The starting design is an 88-residue minibinder that rests its first and third helices against an EAL domain-containing protein from Fundidesulfovibrio.

Target: MNSLPRPFGPLTNLRSRDVFLRPLYELENRALAGIELSFAGLAAGSCVKPETLAGVLESIRGSLAPEAFVCVSLGENELSDPTYPEALASTFARTRSGTSNICLFFEDALFPRLGFAAMQQFVRFKRLGFRLGVDIINLQTIPALIVERLPADVLRLDPLDALALPGDPQSLRDIQDFSSFAANLLMLPAARGVRSQGQLNLLRDMGVRIGQGPVFSDIAPTSYPS

Starting design: STIDEIYDLYFELLKILFYLEKYYENGGDDDDDDYSDDTPEELEKKFKKIVKKIEKLIKDEDEEDKFKVKKLVKRAKLSMKIIKKKYQ

Predicted starting complex, target first:
């Protein structure tokens, strides 16, 4: 279960049931590192509206430490619309958050499929001051030569097949290779779907720094101030 | 601005890297690319010139921008080294 309680307050033109908040934790000390926004029910072919993102952030800003970062998972539409990066940056420039604590995640498989235009767009987000992440959706099919060329700050295993890790030597080797790959590129290794303390300890020992998942449900916030 | 120019130059480094990877994968067939008909040797030379230009431009920028750009240039250099080792 990766779902969070939905503690954020009301926003103009946004219903809370369409937005999910998922905390991110440092694996070293289990401290809250940030929060991830996920959106459900968006119209096909539409980008996440920048004002919707800014509105959600404004509603939860008081409950976040100043250094906490916010992750947003974006997709093909945001990589394809050449006006979207400036629109997003302009919207955040009108807020107190700015762009530097916002990390935009894209799935690795988007880049081989969409080609140079998507990579150019990724760089445009970077130029505007955003942090950037890449989600690795399958450890067996990482497009490594493409990923190493992206100016990403975070590389995240998503989803992690955590049930196989302790008993599967190949999965362990793949996670070790993943962590080494990220470290060699100066990317922060992260993981979703961490279920048990044993899995957490293994990932941390392999160099994974940030984690999300059911293992943190015992310390998950019971509410977020609005 | 200077930072905008640096990122435009960085994108040119990425185009060179992707062209060279495709070039070597296809045994020298580049009719599927929109990049120039420069040879791999000419592109490597261009790559090195662009890196030096980025390093020169960043000298007078603030420390946060220097750190970010230095990290990106290091990644680009590593990528070039890997391509050369794999195909040369």
């Amino acid at each position: 279960m990766n779902s969070l309680p939905r503690p954020f307050g009301p926003l103009t033109n946004l219903r809370s049931r369409d937005v999910f908040l998922r905390p991110l934790y440092e694996l070293e000390n289990r401290a809250l590192a940030g929060i991830e926004l996920s959106f459900a029910g968006l119209a096909a072919g539409s980008c996440v509206k920048p004002e919707t993102l800014a509105g959600v952030l404004e509603s939860i800003r008081g409950s976040l430490a100043p250094e906490a970062f916010v992750c947003v998972s974006l997709g093909e539409n945001e990589l394809s619309d050449p006006t979207y990066p400036e629109a997003l940056a302009s919207t955040f420039a009108r807020t107190r958050s700015g762009t530097s604590n916002i990390c935009l995640f894209f799935e690795d498989a988007l880049f081989p499929r969409l080609g140079f235009a998507a990579m150019q767009q990724f760089v445009r987000f970077k130029r505007l001051g955003f942090r950037l992440g890449v989600d690795i959706i399958n450890l067996q099919t990482i497009p490594a030569l493409i990923v190493e060329r992206l100016p990403a700050d975070v590389l995240r295993l998503d989803p992690l097949d955590a049930l196989a890790l302790p008993g599967d030597p190949q999965s362990l080797r793949d996670i070790q290779d993943f962590s080494s790959f990220a470290a060699n590129l100066l990317m922060l290794p992260a993981a979703r779907g961490v279920r048990s303390q044993g899995q957490l300890n293994l990932l941390r020992d392999m160099g994974v720094r940030i984690g999300q998942g059911p293992v943190f449900s015992d310390i998950a916030p019971t509410s977020y101030p609005s | 601005s200077t930072i905008d120019e640096i990122y435009d130059l960085y994108f040119e480094l990425l185009k060179i890297l992707f062209y060279l990877e495709k070039y070597y994968e296809n045994g020298g067939d580049d009719d599927d690319d929109d990049y120039s008909d420069d040879t791999p040797e000419e592109l490597e030379k261009k790559f090195k010139k662009i890196v030096k230009k980025i390093e020169k431009l960043i000298k007078d920028e603030d420390e946060e921008d220097k750190f970010k750009v230095k990290k990106l240039v290091k990644r680009a250099k590593l990528s070039m080294k890997i391509i050369k080792k794999k195909y040369q």

On binder helix 1, Asp4 and Asp8 form salt bridges with target Arg127, Phe18 lies against target Phe116, Met119 and Ile146, and Tyr10, Leu14, Leu17 and Glu21 gather around target Arg149. Helix 3 meets the target's Pro151 loop, Leu185 and Leu186. Every structure and outcome here is computed, not measured. Each trial alters the template, the best binder so far, and is judged against it.

Do p.Asp34Phe and p.Lys71Phe together hurt binding?

Prediction: No, they help, and both enter the template. Binder loop position 34, previously without a steady partner, now meets target Phe116. On helix 3, Phe71 gives up lysine's salt bridge with target Asp153 but touches target Leu185 as well as Leu186. Either new nonpolar contact could explain the gain.

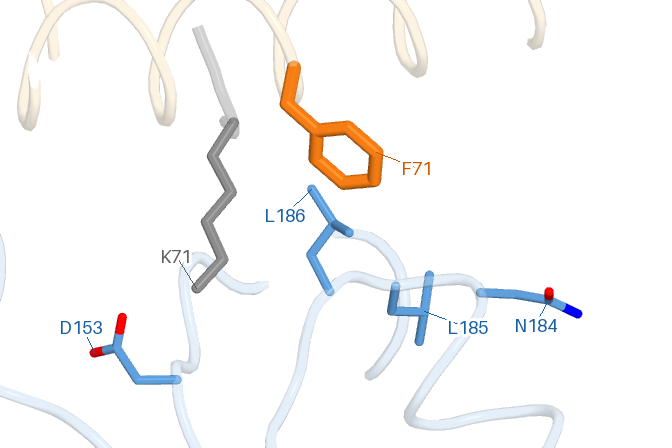
The p.Lys71Phe substitution, old side chain gray and new orange, with target Asp153, Leu185 and Leu186 in blue. In every panel, a dashed line is a polar contact in that particular model; only those that persist from model to model count as bonds in the text.

Is binding worse or better with p.Tyr10Asn and p.Arg75Phe?

Prediction: Far worse, with no reliable placement of the binder. In the template, Tyr10 hydrogen-bonds to the backbone of target Arg149, and Arg75 leans on target Leu185. Asparagine may be too short, or the rigid ring a poor fit.

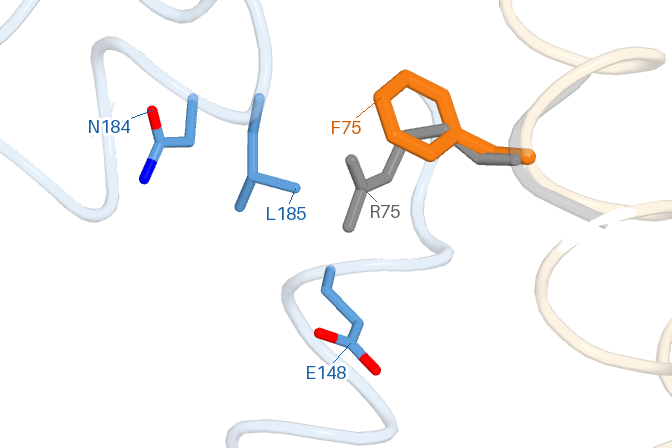
The p.Arg75Phe substitution, overlaid on the template's pose, near target Glu148, Asn184 and Leu185.

How do p.Leu17Gln and p.Leu72Met affect recognition of the target?

Prediction: Recognition suffers greatly. The binder's Leu17 rests against target Arg149 and its Leu72 against target Pro151, while their replacements' contacts are uncertain. Added polarity at 17 or flexibility at 72 could be responsible.

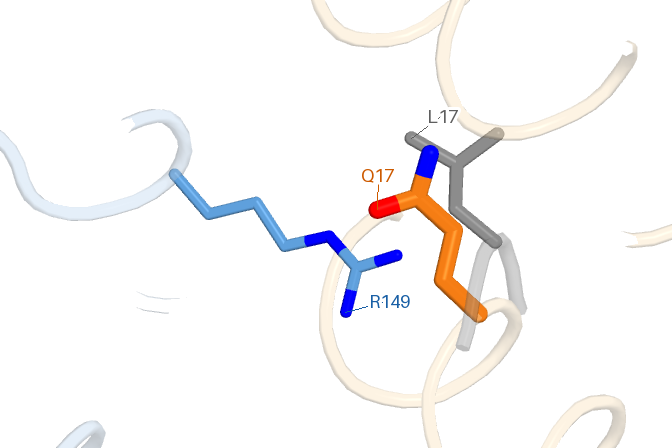
The p.Leu17Gln substitution beside target Arg149.

Would passing over p.Glu21Tyr, p.Glu64Trp and p.Arg75Tyr mean missing a better binder?

Prediction: No, binding declines sharply, and no clear pose emerges. Neutral rings cannot preserve the salt bridges from binder Glu21 to target Arg149 and binder Glu64 to target Arg131. Tyr75 may also fit poorly by target Leu185, so blame cannot be assigned.

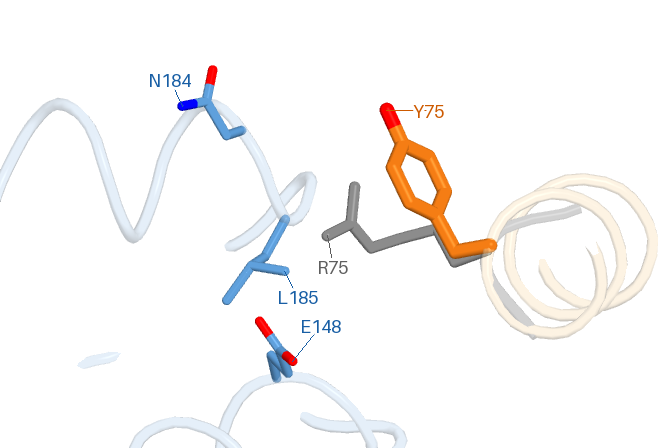
The p.Arg75Tyr substitution, overlaid on the template's pose, near target Glu148, Asn184 and Leu185.

Does p.Tyr10Asp weaken or strengthen the binder's grip?

Prediction: It weakens it, leaving the pose uncertain. Aspartate probably cannot reproduce tyrosine's hydrogen bond to the backbone of target Arg149, and it puts a charge where a ring sat.

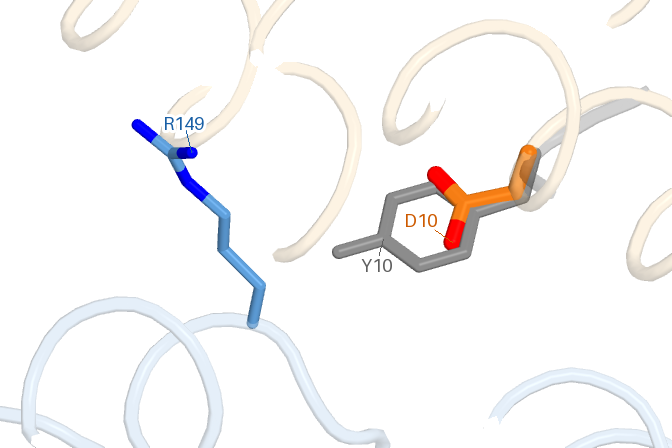
The p.Tyr10Asp substitution, overlaid on the template's pose, beside target Arg149.

Do p.Tyr7Glu and p.Phe67Arg hurt binding?

Prediction: Yes, severely, and the binder cannot be placed with confidence. Template Tyr7 covers target Val123, Lys126 and Arg127, while Phe67 on helix 3 touches target Leu186. Glutamate might seem suited to basic neighbours, but their long carbon chains may prefer a ring. Charge beside the leucine could also cost.

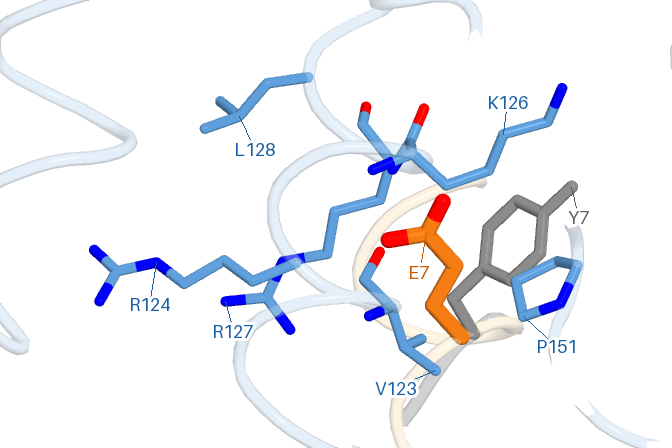
The p.Tyr7Glu substitution, overlaid on the template's pose, near target Val123, Lys126 and Arg127.

What does p.Arg75Asp do to recognition?

Prediction: Recognition suffers greatly, with no dependable pose. Binder Arg75 lies against target Leu185 and, in the starting design, hydrogen-bonds to the target backbone. A short acid probably loses that reach and faces backbone oxygens unfavourably.

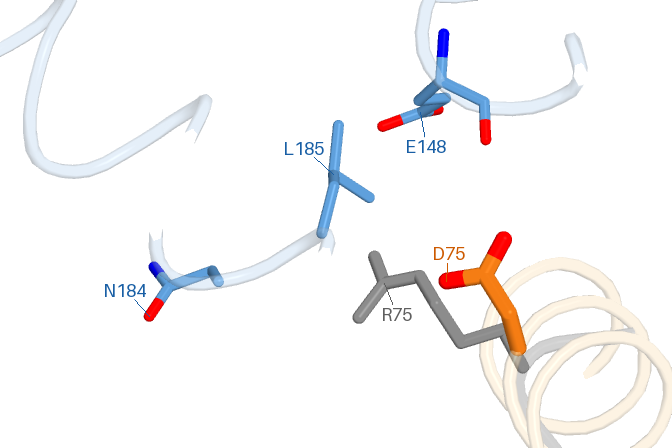
The p.Arg75Asp substitution near target Glu148, Asn184 and Leu185.

Would dropping p.Phe71Arg mean missing a better binder?

Prediction: No, binding declines. Binder Phe71 sits against target Leu185 and Leu186, whereas arginine's contacts are unresolved. The site seems to value nonpolar packing over a possible salt bridge with target Asp153.

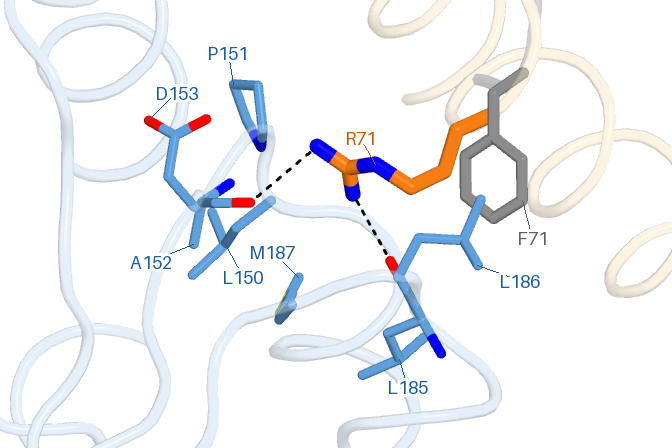
The p.Phe71Arg substitution near target Asp153, Leu185 and Leu186.

Is the grip weakened or strengthened by p.Phe34Tyr?

Prediction: Weakened. The binder loop loses its steady contact with target Phe116. Tyrosine adds only a hydroxyl, which may be awkward to accommodate against that nonpolar ring.

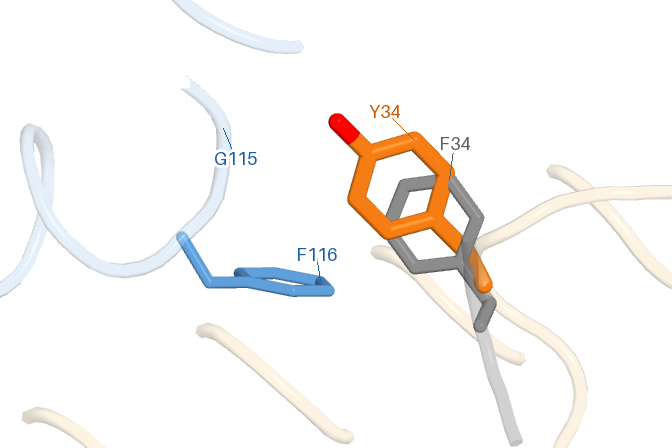
The p.Phe34Tyr substitution with target Gly115 and Phe116.

Do p.Ile3Val, p.Phe11Met and p.Leu14Glu hurt binding?

Prediction: Yes, badly, and the pose becomes doubtful. On template helix 1, Ile3 grazes target Arg127, Phe11 meets target Phe116, Met119 and Gln120, and Leu14 lies along target Arg149. Losing the ring or burying an acid is a plausible cause, though neither is tested alone.

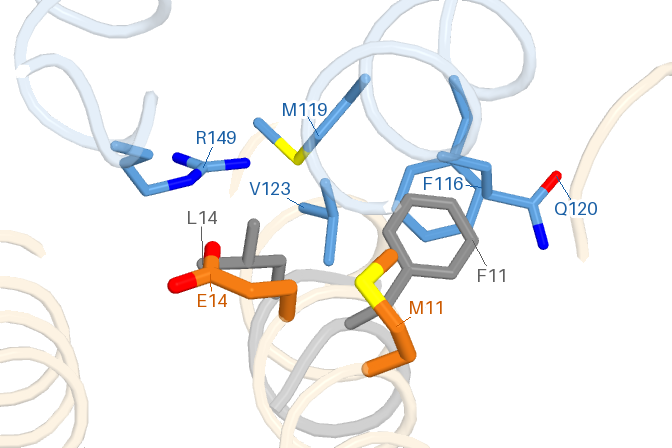
The p.Phe11Met and p.Leu14Glu substitutions near target Phe116, Met119, Gln120 and Arg149.

Is binding worse or better with p.Phe18Trp and p.Leu72Phe?

Prediction: Worse, without a trustworthy pose. Binder Phe18 nestles among target Phe116, Met119, Ile146 and Arg149, and binder Leu72 touches target Pro151. Both replacements are bulkier, so either may crowd its site.

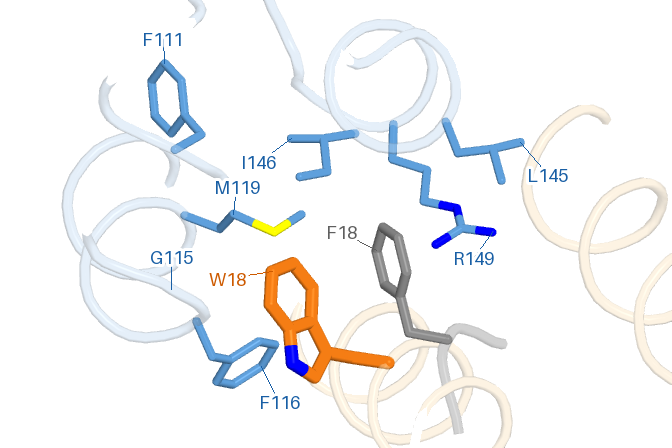
The p.Phe18Trp substitution among target Phe116, Met119, Ile146 and Arg149.

How does recognition respond to p.Leu17Gly, p.Glu21Asp and p.Arg75Lys?

Prediction: It improves greatly, and all three join the template. Binder Gly17 replaces leucine's packing against target Arg149 with a backbone hydrogen bond. Binder Asp21 keeps the salt bridge to that arginine and touches target Leu145, although it nears the like-charged target Glu148. Binder Lys75 trades packing against target Leu185 for Pro151 and Leu186, and hydrogen-bonds to the backbone of target Ala152 and Leu185.

The pose also shifts. Binder Tyr10 gains target Val123 and Pro151, and binder Lys74 gains target Leu186. Meanwhile binder Tyr7 leaves target Val123, and binder Asp4 and Asp8 lose their packing and salt bridge, respectively, with target Arg127. Smaller side chains may let the helices settle more snugly, but no single substitution can take the credit.

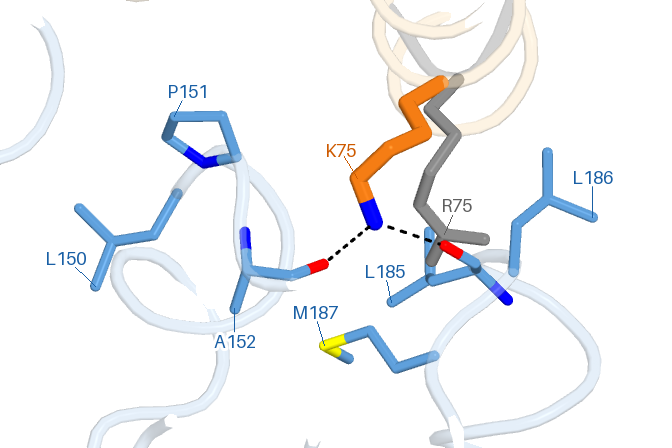
The p.Arg75Lys substitution, with the old binder overlaid on the new pose, near target Pro151, Ala152, Leu185 and Leu186.

Would skipping p.Tyr10Glu, p.Asp33Gly and p.Lys74Met mean missing a better binder?

Prediction: No, binding declines steeply, with no convincing placement. Template Tyr10 covers target Val123 and Pro151, Lys74 touches target Leu186, and loop residue Asp33 has no regular partner. An acid at 10 echoes the earlier aspartate result, though the other substitutions may contribute.

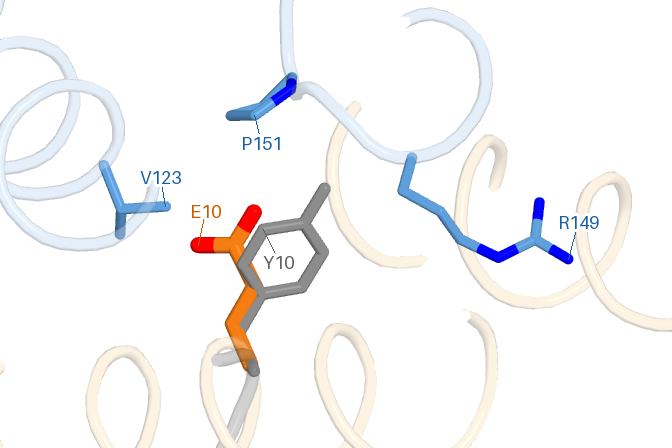
The p.Tyr10Glu substitution near target Val123, Arg149 and Pro151.

Does p.Ile82Ser loosen or tighten the grip?

Prediction: It loosens it. On binder helix 3, isoleucine rests against target Leu185, while the small, polar serine merely brushes target Glu148. Binder Lys75 also loses its hydrogen bond to that leucine's backbone, suggesting that the packing steadies a nearby polar contact.

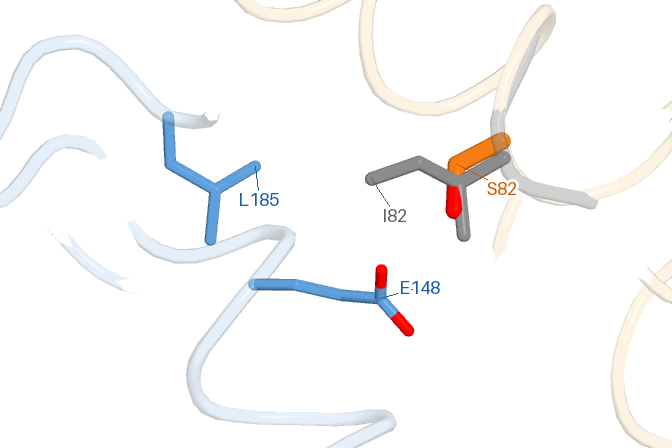
The p.Ile82Ser substitution near target Glu148 and Leu185.

Does p.Glu25Asp hurt binding?

Prediction: No, binding is essentially unchanged, and the template keeps Glu25. This helix 1 residue only skims target Leu145, so little seems lost when the shorter aspartate makes no lasting contact.

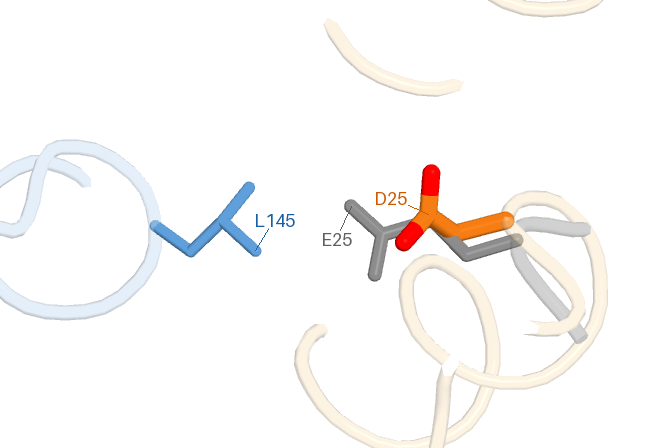
The p.Glu25Asp substitution with target Leu145.

Is binding worse or better with p.Lys86Arg?

Prediction: Better, and the template takes it. On binder helix 3, lysine hardly reaches target Leu145 and Glu148, whereas arginine forms a salt bridge with that glutamate. The pairing apparently outweighs the nearby positive charge of target Arg149.

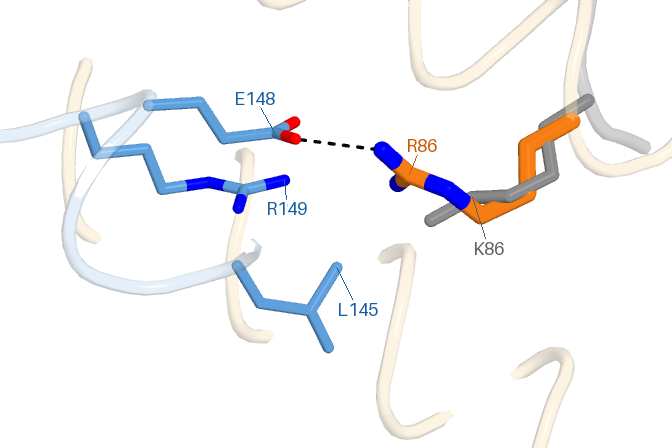
The p.Lys86Arg substitution near target Leu145, Glu148 and Arg149.

The best design overall carries p.Leu17Gly, p.Glu21Asp, p.Asp34Phe, p.Lys71Phe, p.Arg75Lys and p.Lys86Arg. It is predicted to bind far better than the start, with a confidently modelled interface.

Final design: STIDEIYDLYFELLKIGFYLDKYYENGGDDDDDFYSDDTPEELEKKFKKIVKKIEKLIKDEDEEDKFKVKFLVKKAKLSMKIIKKRYQ

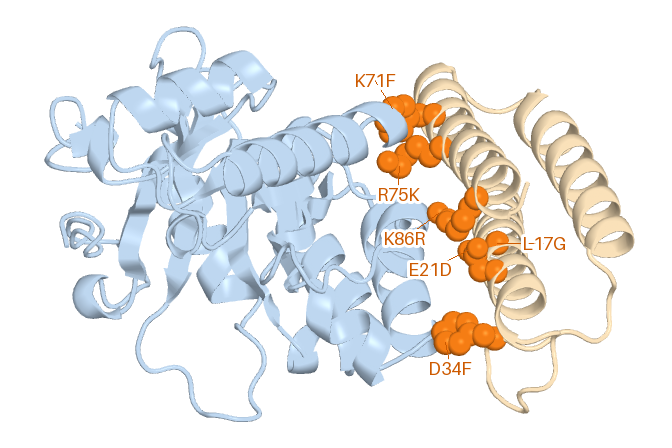
The final complex, target pale blue and binder pale orange, with side chains that differ from the start as orange spheres.

For this target, the predictions favour aromatic residues at binder positions 7, 10, 11 and 18, covering the target's Phe116 to Arg127 helix and Pro151. Around target Arg149, they favour binder Leu14, a tiny residue at 17 and a short acid at 21, the last two supported only jointly with Lys75. On helix 3, they favour nonpolar Phe71 and Ile82 against target Leu186 and Leu185, lysine at 75 to reach the target backbone, and arginine at 86 for target Glu148. Phenylalanine is preferred to tyrosine at binder position 34, although it is absent from the final interface.

The predictions argue against aspartate at binder positions 10 or 75, arginine at 71 and serine at 82. Less certainly, because these come only in combinations, they discourage rings at 75, extra bulk at 18 or 72, and charges in place of the packing residues at 7, 14 and 67.